# Side-chain swaps in a minibinder against a Caldivirga Roadblock/LC7 protein

The target was a Roadblock/LC7 family protein from Caldivirga, possibly a single domain of it. Its site combined a largely hydrophobic helical surface with a neighboring β-strand edge.

Target sequence: MEVSGLRSEINRLLQSELDDVDGIIAVALVSTNGLPLGFVQRGNLNISSVDLSLFSTLMTNVINRIRRINPDSWFINFKHRVVIINGDQYSVIIINNNDLSIIAVFENYVDINILTYRLINDLDLLSNLISGPLGK

Starting binder, 85 residues: MKKEDEKVKIRFGGQEKEYTLSPSDLDDKFLLLIVNGQADVTLDDDGDLRITIDASKVKVDIEDDENDEKFRVFKKFLDFLKGKN

The starting binder paired its fourth strand with target residues His80 to Asn86 and laid its two helices against the helical surface. Nothing was measured in a laboratory: all structures and outcomes were computed. Each mutant was built from and compared with the best design so far, called the baseline.

## 1. Positions 41, 53 and 69

The first mutant had alanine in place of binder Val41, Ile53 and Glu69. These had respectively touched target Ile66, rested on Ile85 and grazed Leu54. Adding the swaps was predicted to weaken binding, and they were dropped. Ala53 kept the backbone hydrogen bonds to target Ile84 and Asn86, but all three side-chain contacts disappeared. Lost hydrophobic packing was the likely cost.

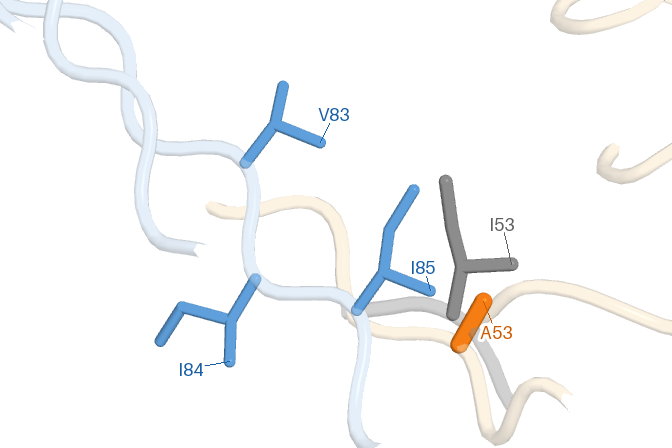
Alanine in place of binder Ile53 near target Val83, Ile84 and Ile85, with the old side chain gray, the new one orange and target residues blue. Each close-up shows one of several predicted models, with close polar atoms joined by dashes; the text goes by what most predictions agree on, which may be fewer bonds.

## 2. Positions 27 and 51

Tyrosine was put in place of binder Asp27, which lay against target Arg65, and leucine in place of Ile51, which touched target Ile66 and Val83. This mutant was expected to bind more tightly and became the baseline. Tyr27 met target Leu58 and hydrogen-bonded to Asn61, while Leu51 additionally reached Ile63. Either might have helped by covering more hydrophobic surface.

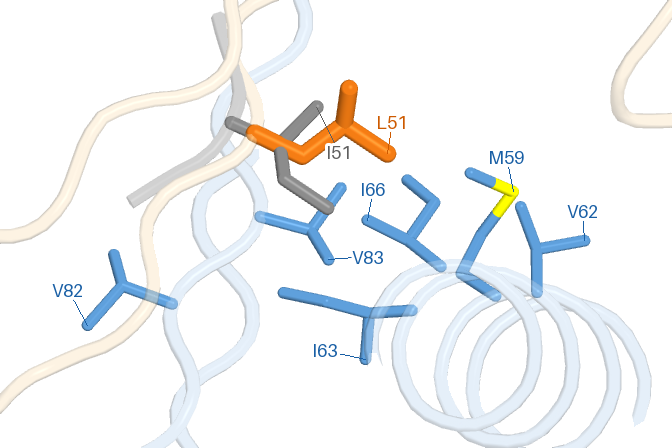
Leucine in place of binder Ile51, near target Ile63, Ile66 and Val83.

## 3. Positions 27 and 47

Serine went in place of binder Tyr27, the partner of target Leu58 and Asn61, and glutamate in place of Gly47, which skimmed target Phe78 to His80. The mutant was predicted to track the baseline closely and was not kept. Ser27 lost its hold on the target, while Glu47 made a backbone hydrogen bond to target Lys79. Either the tyrosine mattered little or the effects cancelled.

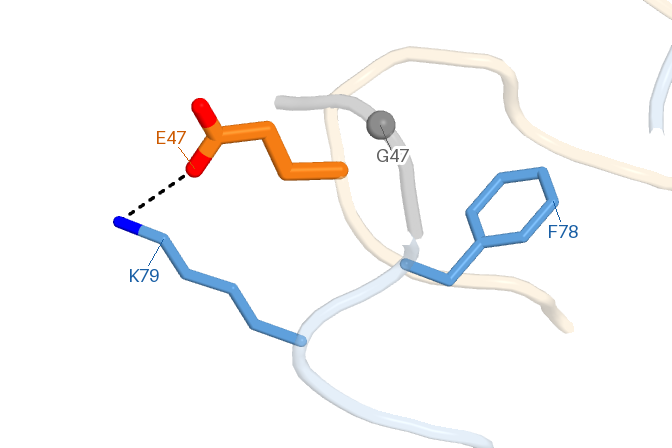
Glutamate in place of binder Gly47, beside target Phe78 and Lys79.

## 4. Position 19

Tryptophan was tried in place of binder Tyr19, which rested on target Ile69 and Asn70. With this swap, predicted binding held steady, and the baseline stood. Trp19 also reached target Ile66, but binder Phe12 lost that residue and binder Leu21 lost target Ile69. The larger ring apparently only redistributed the packing.

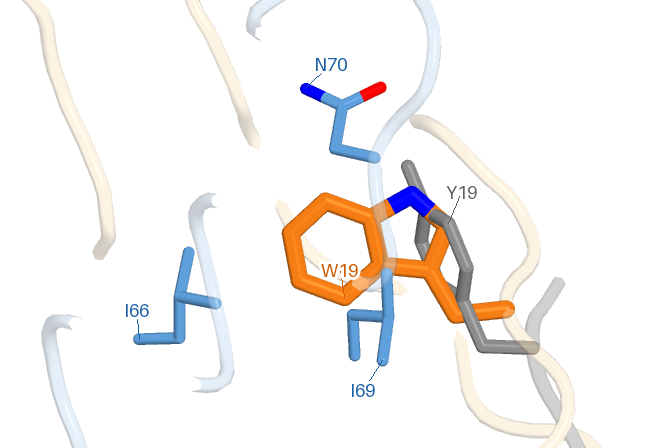
Tryptophan in place of binder Tyr19, near target Ile66, Ile69 and Asn70.

## 5. Positions 27, 49 and 53

This mutant carried histidine in place of binder Tyr27, tryptophan in place of Leu49 and lysine in place of Ile53. The originals had touched target Leu58 and Asn61; Ile63, Arg67 and Phe78; and Ile85, respectively. The binder was now predicted to bind far less readily, and the swaps were discarded. It could not be placed reliably on the target. Crowding at 49 or buried charge at 53 were plausible but untested causes.

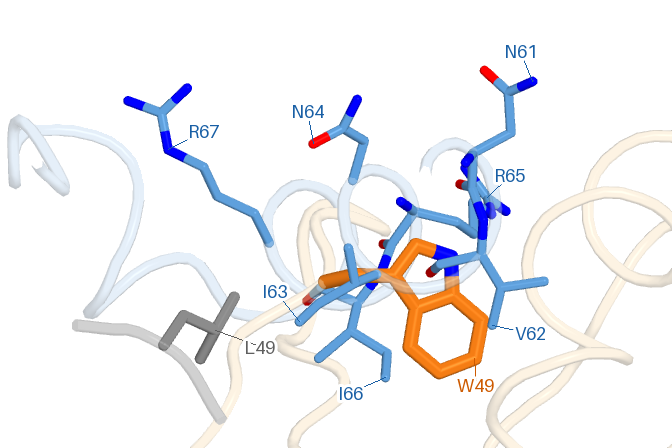
Tryptophan in place of binder Leu49, overlaid on the baseline's pose near target Ile63, Ile66 and Arg67.

## 6. Position 48

Glutamate was put in place of binder Asp48, which only brushed target Phe78, Lys79, His80 and Ile120. The swap was predicted to make no real difference and was not retained. Glu48 reached target Val82, but preserving the charge probably left this position's role much the same.

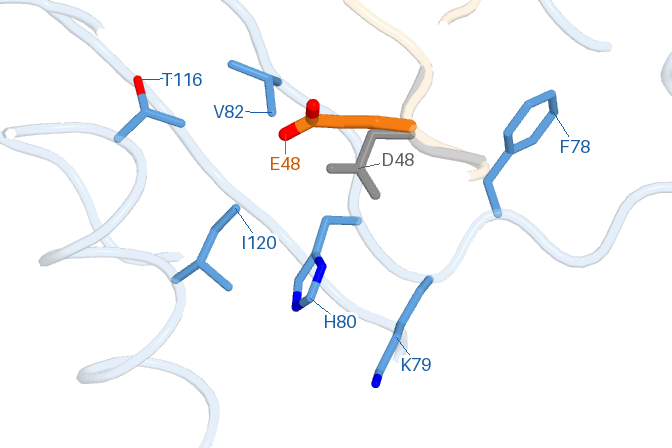
Glutamate in place of binder Asp48, near target His80, Val82 and Ile120.

## 7. Positions 30 and 49

Tyrosine went in place of binder Phe30, which touched target Leu58, and alanine in place of Leu49, which sat among target Ile63, Arg67 and Phe78. The mutant was expected to bind more weakly and was set aside. Tyr30 still met target Leu58, whereas Ala49 lost its packing and its backbone bond to target His80. The gap left at 49 seemed the likelier cause, though it was not isolated.

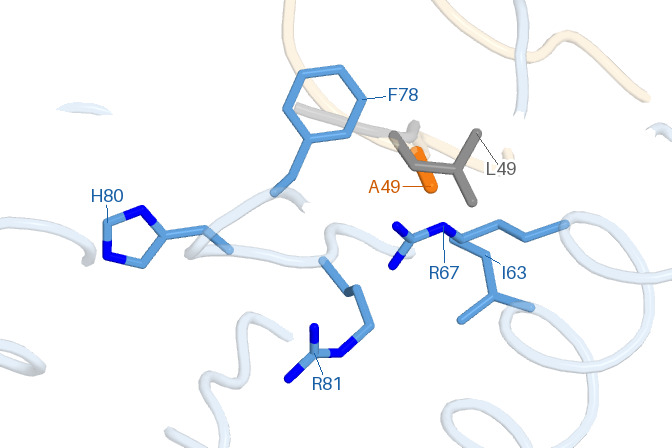
Alanine in place of binder Leu49, near target Ile63, Arg67 and Phe78.

## 8. Position 73

Leucine was tried in place of binder Val73, which faced target Asp51, Leu54 and Phe55. This mutant was predicted to outbind the baseline and replaced it. Leu73 kept the same partners, and its longer side chain probably filled the space more snugly. Elsewhere, binder Phe30 reached target Val62 and binder Tyr19 hydrogen-bonded to target Asn70.

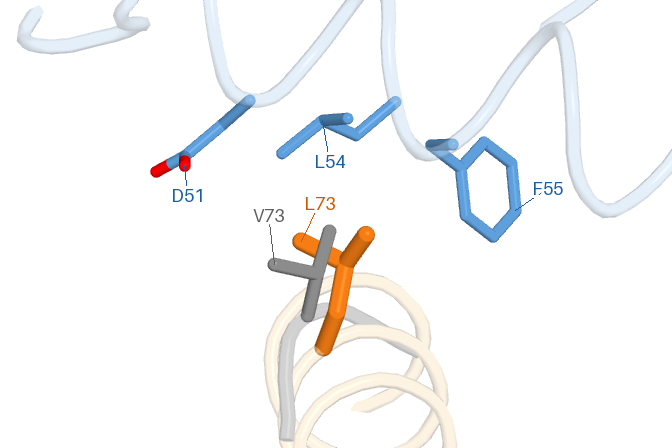
Leucine in place of binder Val73, facing target Asp51, Leu54 and Phe55.

## 9. Position 36

Alanine was put in place of binder Asn36, a first-helix residue with no lasting target contact. With this swap, predicted binding weakened sharply, and it was rejected. Ala36 was equally uninvolved, but binder Tyr27 lost target Leu58 and Asn61, while binder Leu31 and Ile34 gained target Ile69 and Ile66, respectively. The helix may have shifted; local contacts did not explain the loss.

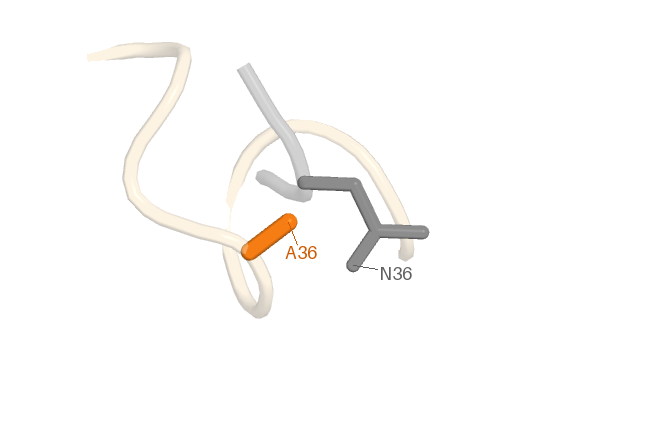
Alanine in place of binder Asn36, with no target residue close enough to draw.

## 10. Position 77

Isoleucine went in place of binder Phe77, which lay against target Leu52 and Phe55. The mutant was predicted to bind as before, so the baseline remained. Ile77 kept only target Phe55, suggesting that a smaller hydrophobic side chain sufficed.

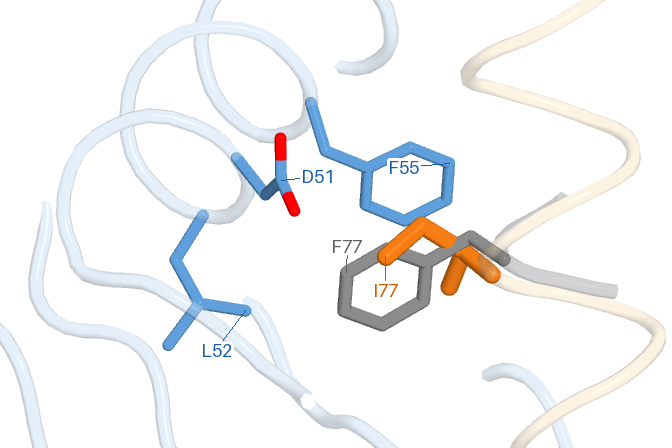
Isoleucine in place of binder Phe77, near target Asp51, Leu52 and Phe55.

## 11. Positions 80 and 81

This mutant had isoleucine in place of binder Phe80, which touched target Ile47, Tyr90 and Val105, and tryptophan in place of Leu81, which lay against target Ile85 and Tyr90 to Val92. Adding the pair was predicted to make binding much weaker, and it was dropped. Ile80 disengaged, while Trp81 reached target Val105 but lost backbone bonds to Gln89 and Tyr90. The bulky ring may have displaced the helix end.

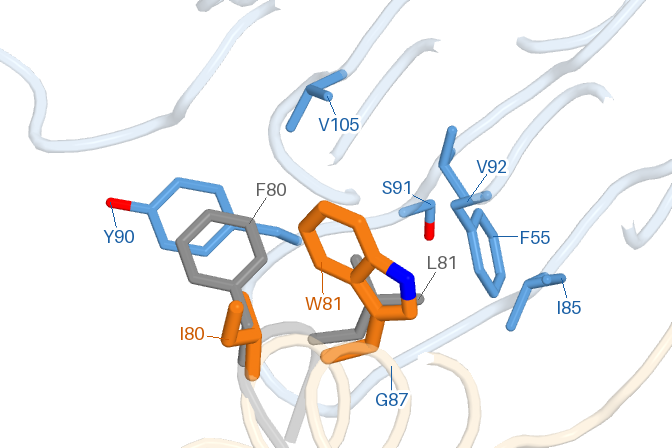
Isoleucine and tryptophan in place of binder Phe80 and Leu81, near target Ile85, Tyr90, Val92 and Val105.

## 12. Positions 34, 76 and 80

The swaps were tyrosine in place of binder Ile34, histidine in place of Lys76 and aspartate in place of Phe80. The originals had respectively grazed target Val62, formed a salt bridge with Asp51, and touched Ile47, Tyr90 and Val105. The mutant was expected to bind far more weakly and was discarded. No dependable bound arrangement emerged. A carboxylate on a hydrophobic patch, the removed lysine and added bulk at 34 could each have contributed.

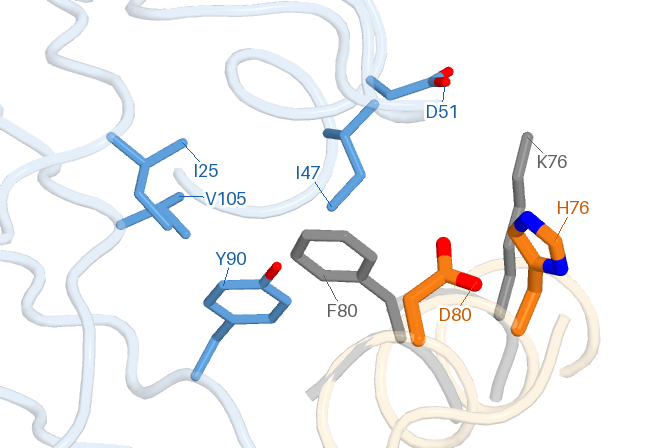
Histidine and aspartate in place of binder Lys76 and Phe80, near target Ile47, Asp51, Tyr90 and Val105.

## 13. Position 30

Lysine was put in place of binder Phe30, which covered target Leu58 and Val62. This mutant was predicted to fall far short of the baseline and was not kept. Lys30 held neither residue, and binder Leu31 moved from target Ile66 to Leu58. A charged, flexible chain was probably a poor cover for this nonpolar surface.

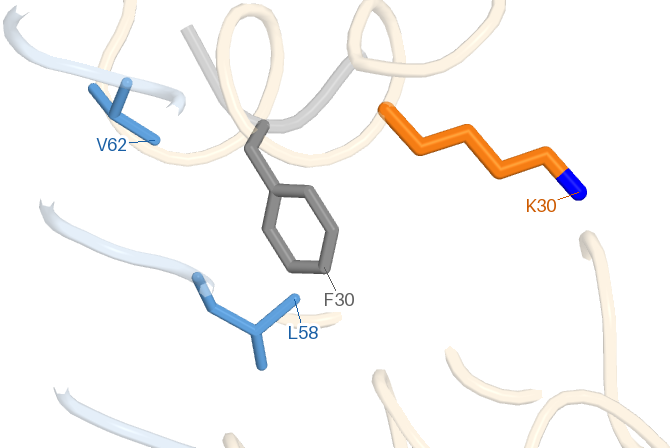
Lysine in place of binder Phe30, near target Leu58 and Val62.

## 14. Position 12

Lysine was next tried in place of binder Phe12, which touched target Ile66 and Asn70. With this swap, predicted binding dropped steeply, and the baseline stood. Binder Lys12, Gln15 and Lys17 gathered at target Trp74, while binder Tyr27 and Phe74 lost target Leu58. Losing a hydrophobic anchor apparently let the binder slip.

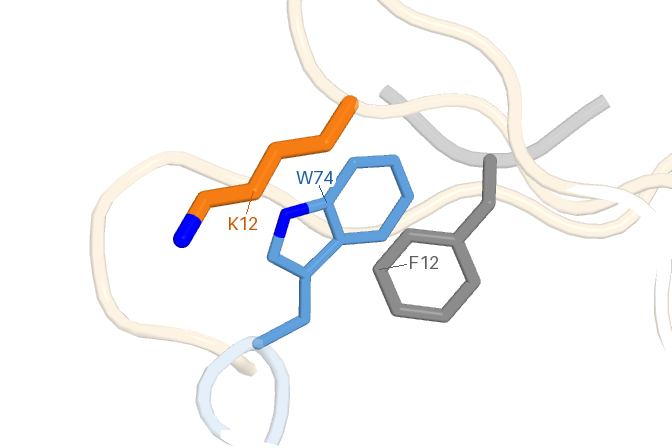
Lysine in place of binder Phe12 near target Trp74, with the old binder overlaid on the new pose.

## 15. Positions 12 and 80

Leucine went in place of both binder Phe12, beside target Ile66 and Asn70, and Phe80, beside target Ile47, Tyr90 and Val105. The mutant was predicted to bind about as readily as the baseline and was not adopted. Leu12 retained target Asn70, and Leu80 met target Leu45 and Ile47. Neither position seemed to require an aromatic ring.

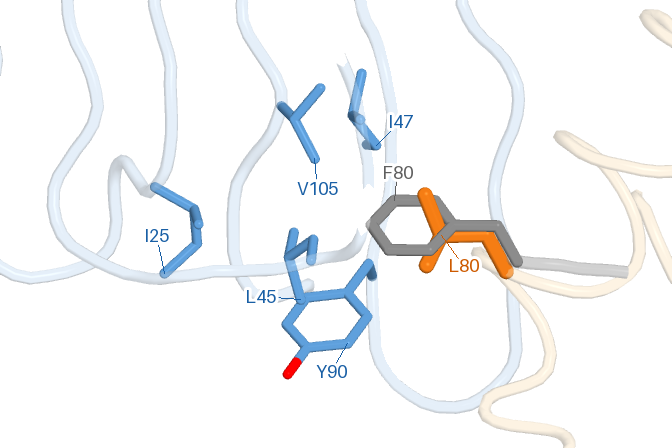
Leucine in place of binder Phe80, near target Leu45, Ile47, Tyr90 and Val105.

## 16. Positions 49 and 50

Methionine was put in place of binder Leu49, among target Ile63, Arg67 and Phe78, and of Arg50, against target Val82. Adding these swaps was predicted to weaken binding, and they were dropped. Met49 gained target Ile66 and Met50 gained Ile84, so local packing did not explain the result. Distant losses may have mattered: binder Lys17's salt bridge to target Asp72 and binder Tyr19's hydrogen bond to target Asn70.

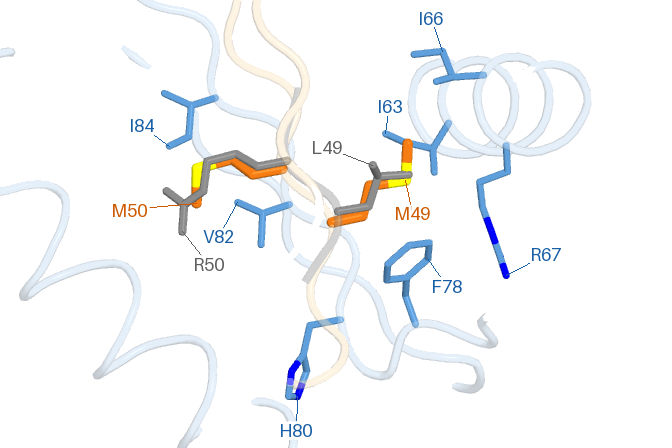
Methionine in place of binder Leu49 and Arg50, near target Ile63, Ile66, Phe78, Val82 and Ile84.

## 17. Positions 19, 50 and 77

This mutant had leucine in place of binder Tyr19, phenylalanine in place of Arg50 and isoleucine in place of Phe77. The originals had touched target Ile69 and Asn70; Val82; and Leu52 and Phe55, respectively. It was expected to bind more tightly and became the baseline. Leu19 met target Arg68 and Ile69, Phe50 spanned Val82 and Thr116, and Ile77 touched Ile47 and Phe55. Since Ile77 alone had been neutral, the gain plausibly involved the new packing at 19 or 50.

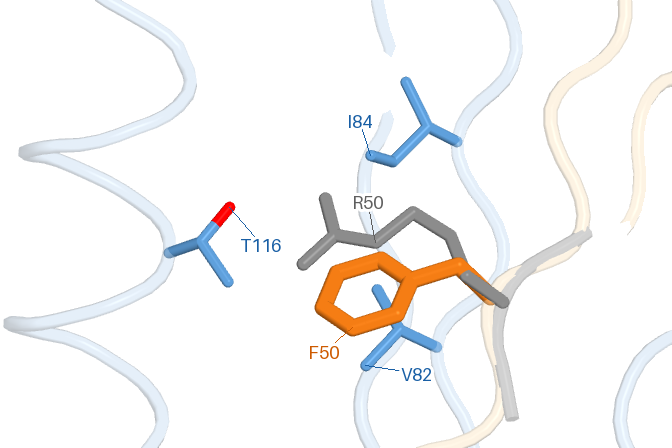
Phenylalanine in place of binder Arg50, near target Val82, Ile84 and Thr116.

## The best design and the target's preferences

Mutant 17 was the best overall, predicted to bind far better than the start through a confidently modelled interface. It carried Leu19, Tyr27, Phe50, Leu51, Leu73 and Ile77.

Final sequence: MKKEDEKVKIRFGGQEKELTLSPSDLYDKFLLLIVNGQADVTLDDDGDLFLTIDASKVKVDIEDDENDEKFRLFKKILDFLKGKN

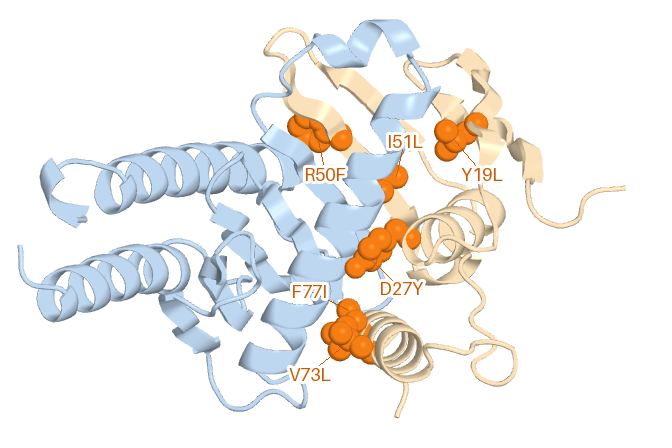
The final complex, with the target pale blue, the binder pale orange and side chains differing from the start as orange spheres.

The predictions favored a binder strand paired with target Lys79 to Asn86 and lined with hydrophobic side chains. Binder Leu49 and Leu51 faced the patch around target Ile63, Ile66 and Phe78, Phe50 covered target Val82, and Ile53 met target Ile85.

On the helical surface, they favored nonpolar residues at binder position 12, near target Ile66 and Ile69, and at 30, over target Leu58. Leucine at 73, against target Leu54 and Phe55, was the only swap to improve predicted binding alone. Binder positions 77 and 80 tolerated isoleucine and leucine, respectively, while Leu81 anchored the helix end at target Tyr90. Salt bridges bordered this core, joining binder Asp25 and Asp28 to target Arg65 and binder Lys76 to target Asp51.

The predictions argued against lysine at binder positions 12 and 30, and against alanine at 36 despite its lack of target contact. Less certainly, because these swaps came in combinations, they discouraged replacing binder Leu49 or Ile53, enlarging Leu81, or placing a charge at position 80.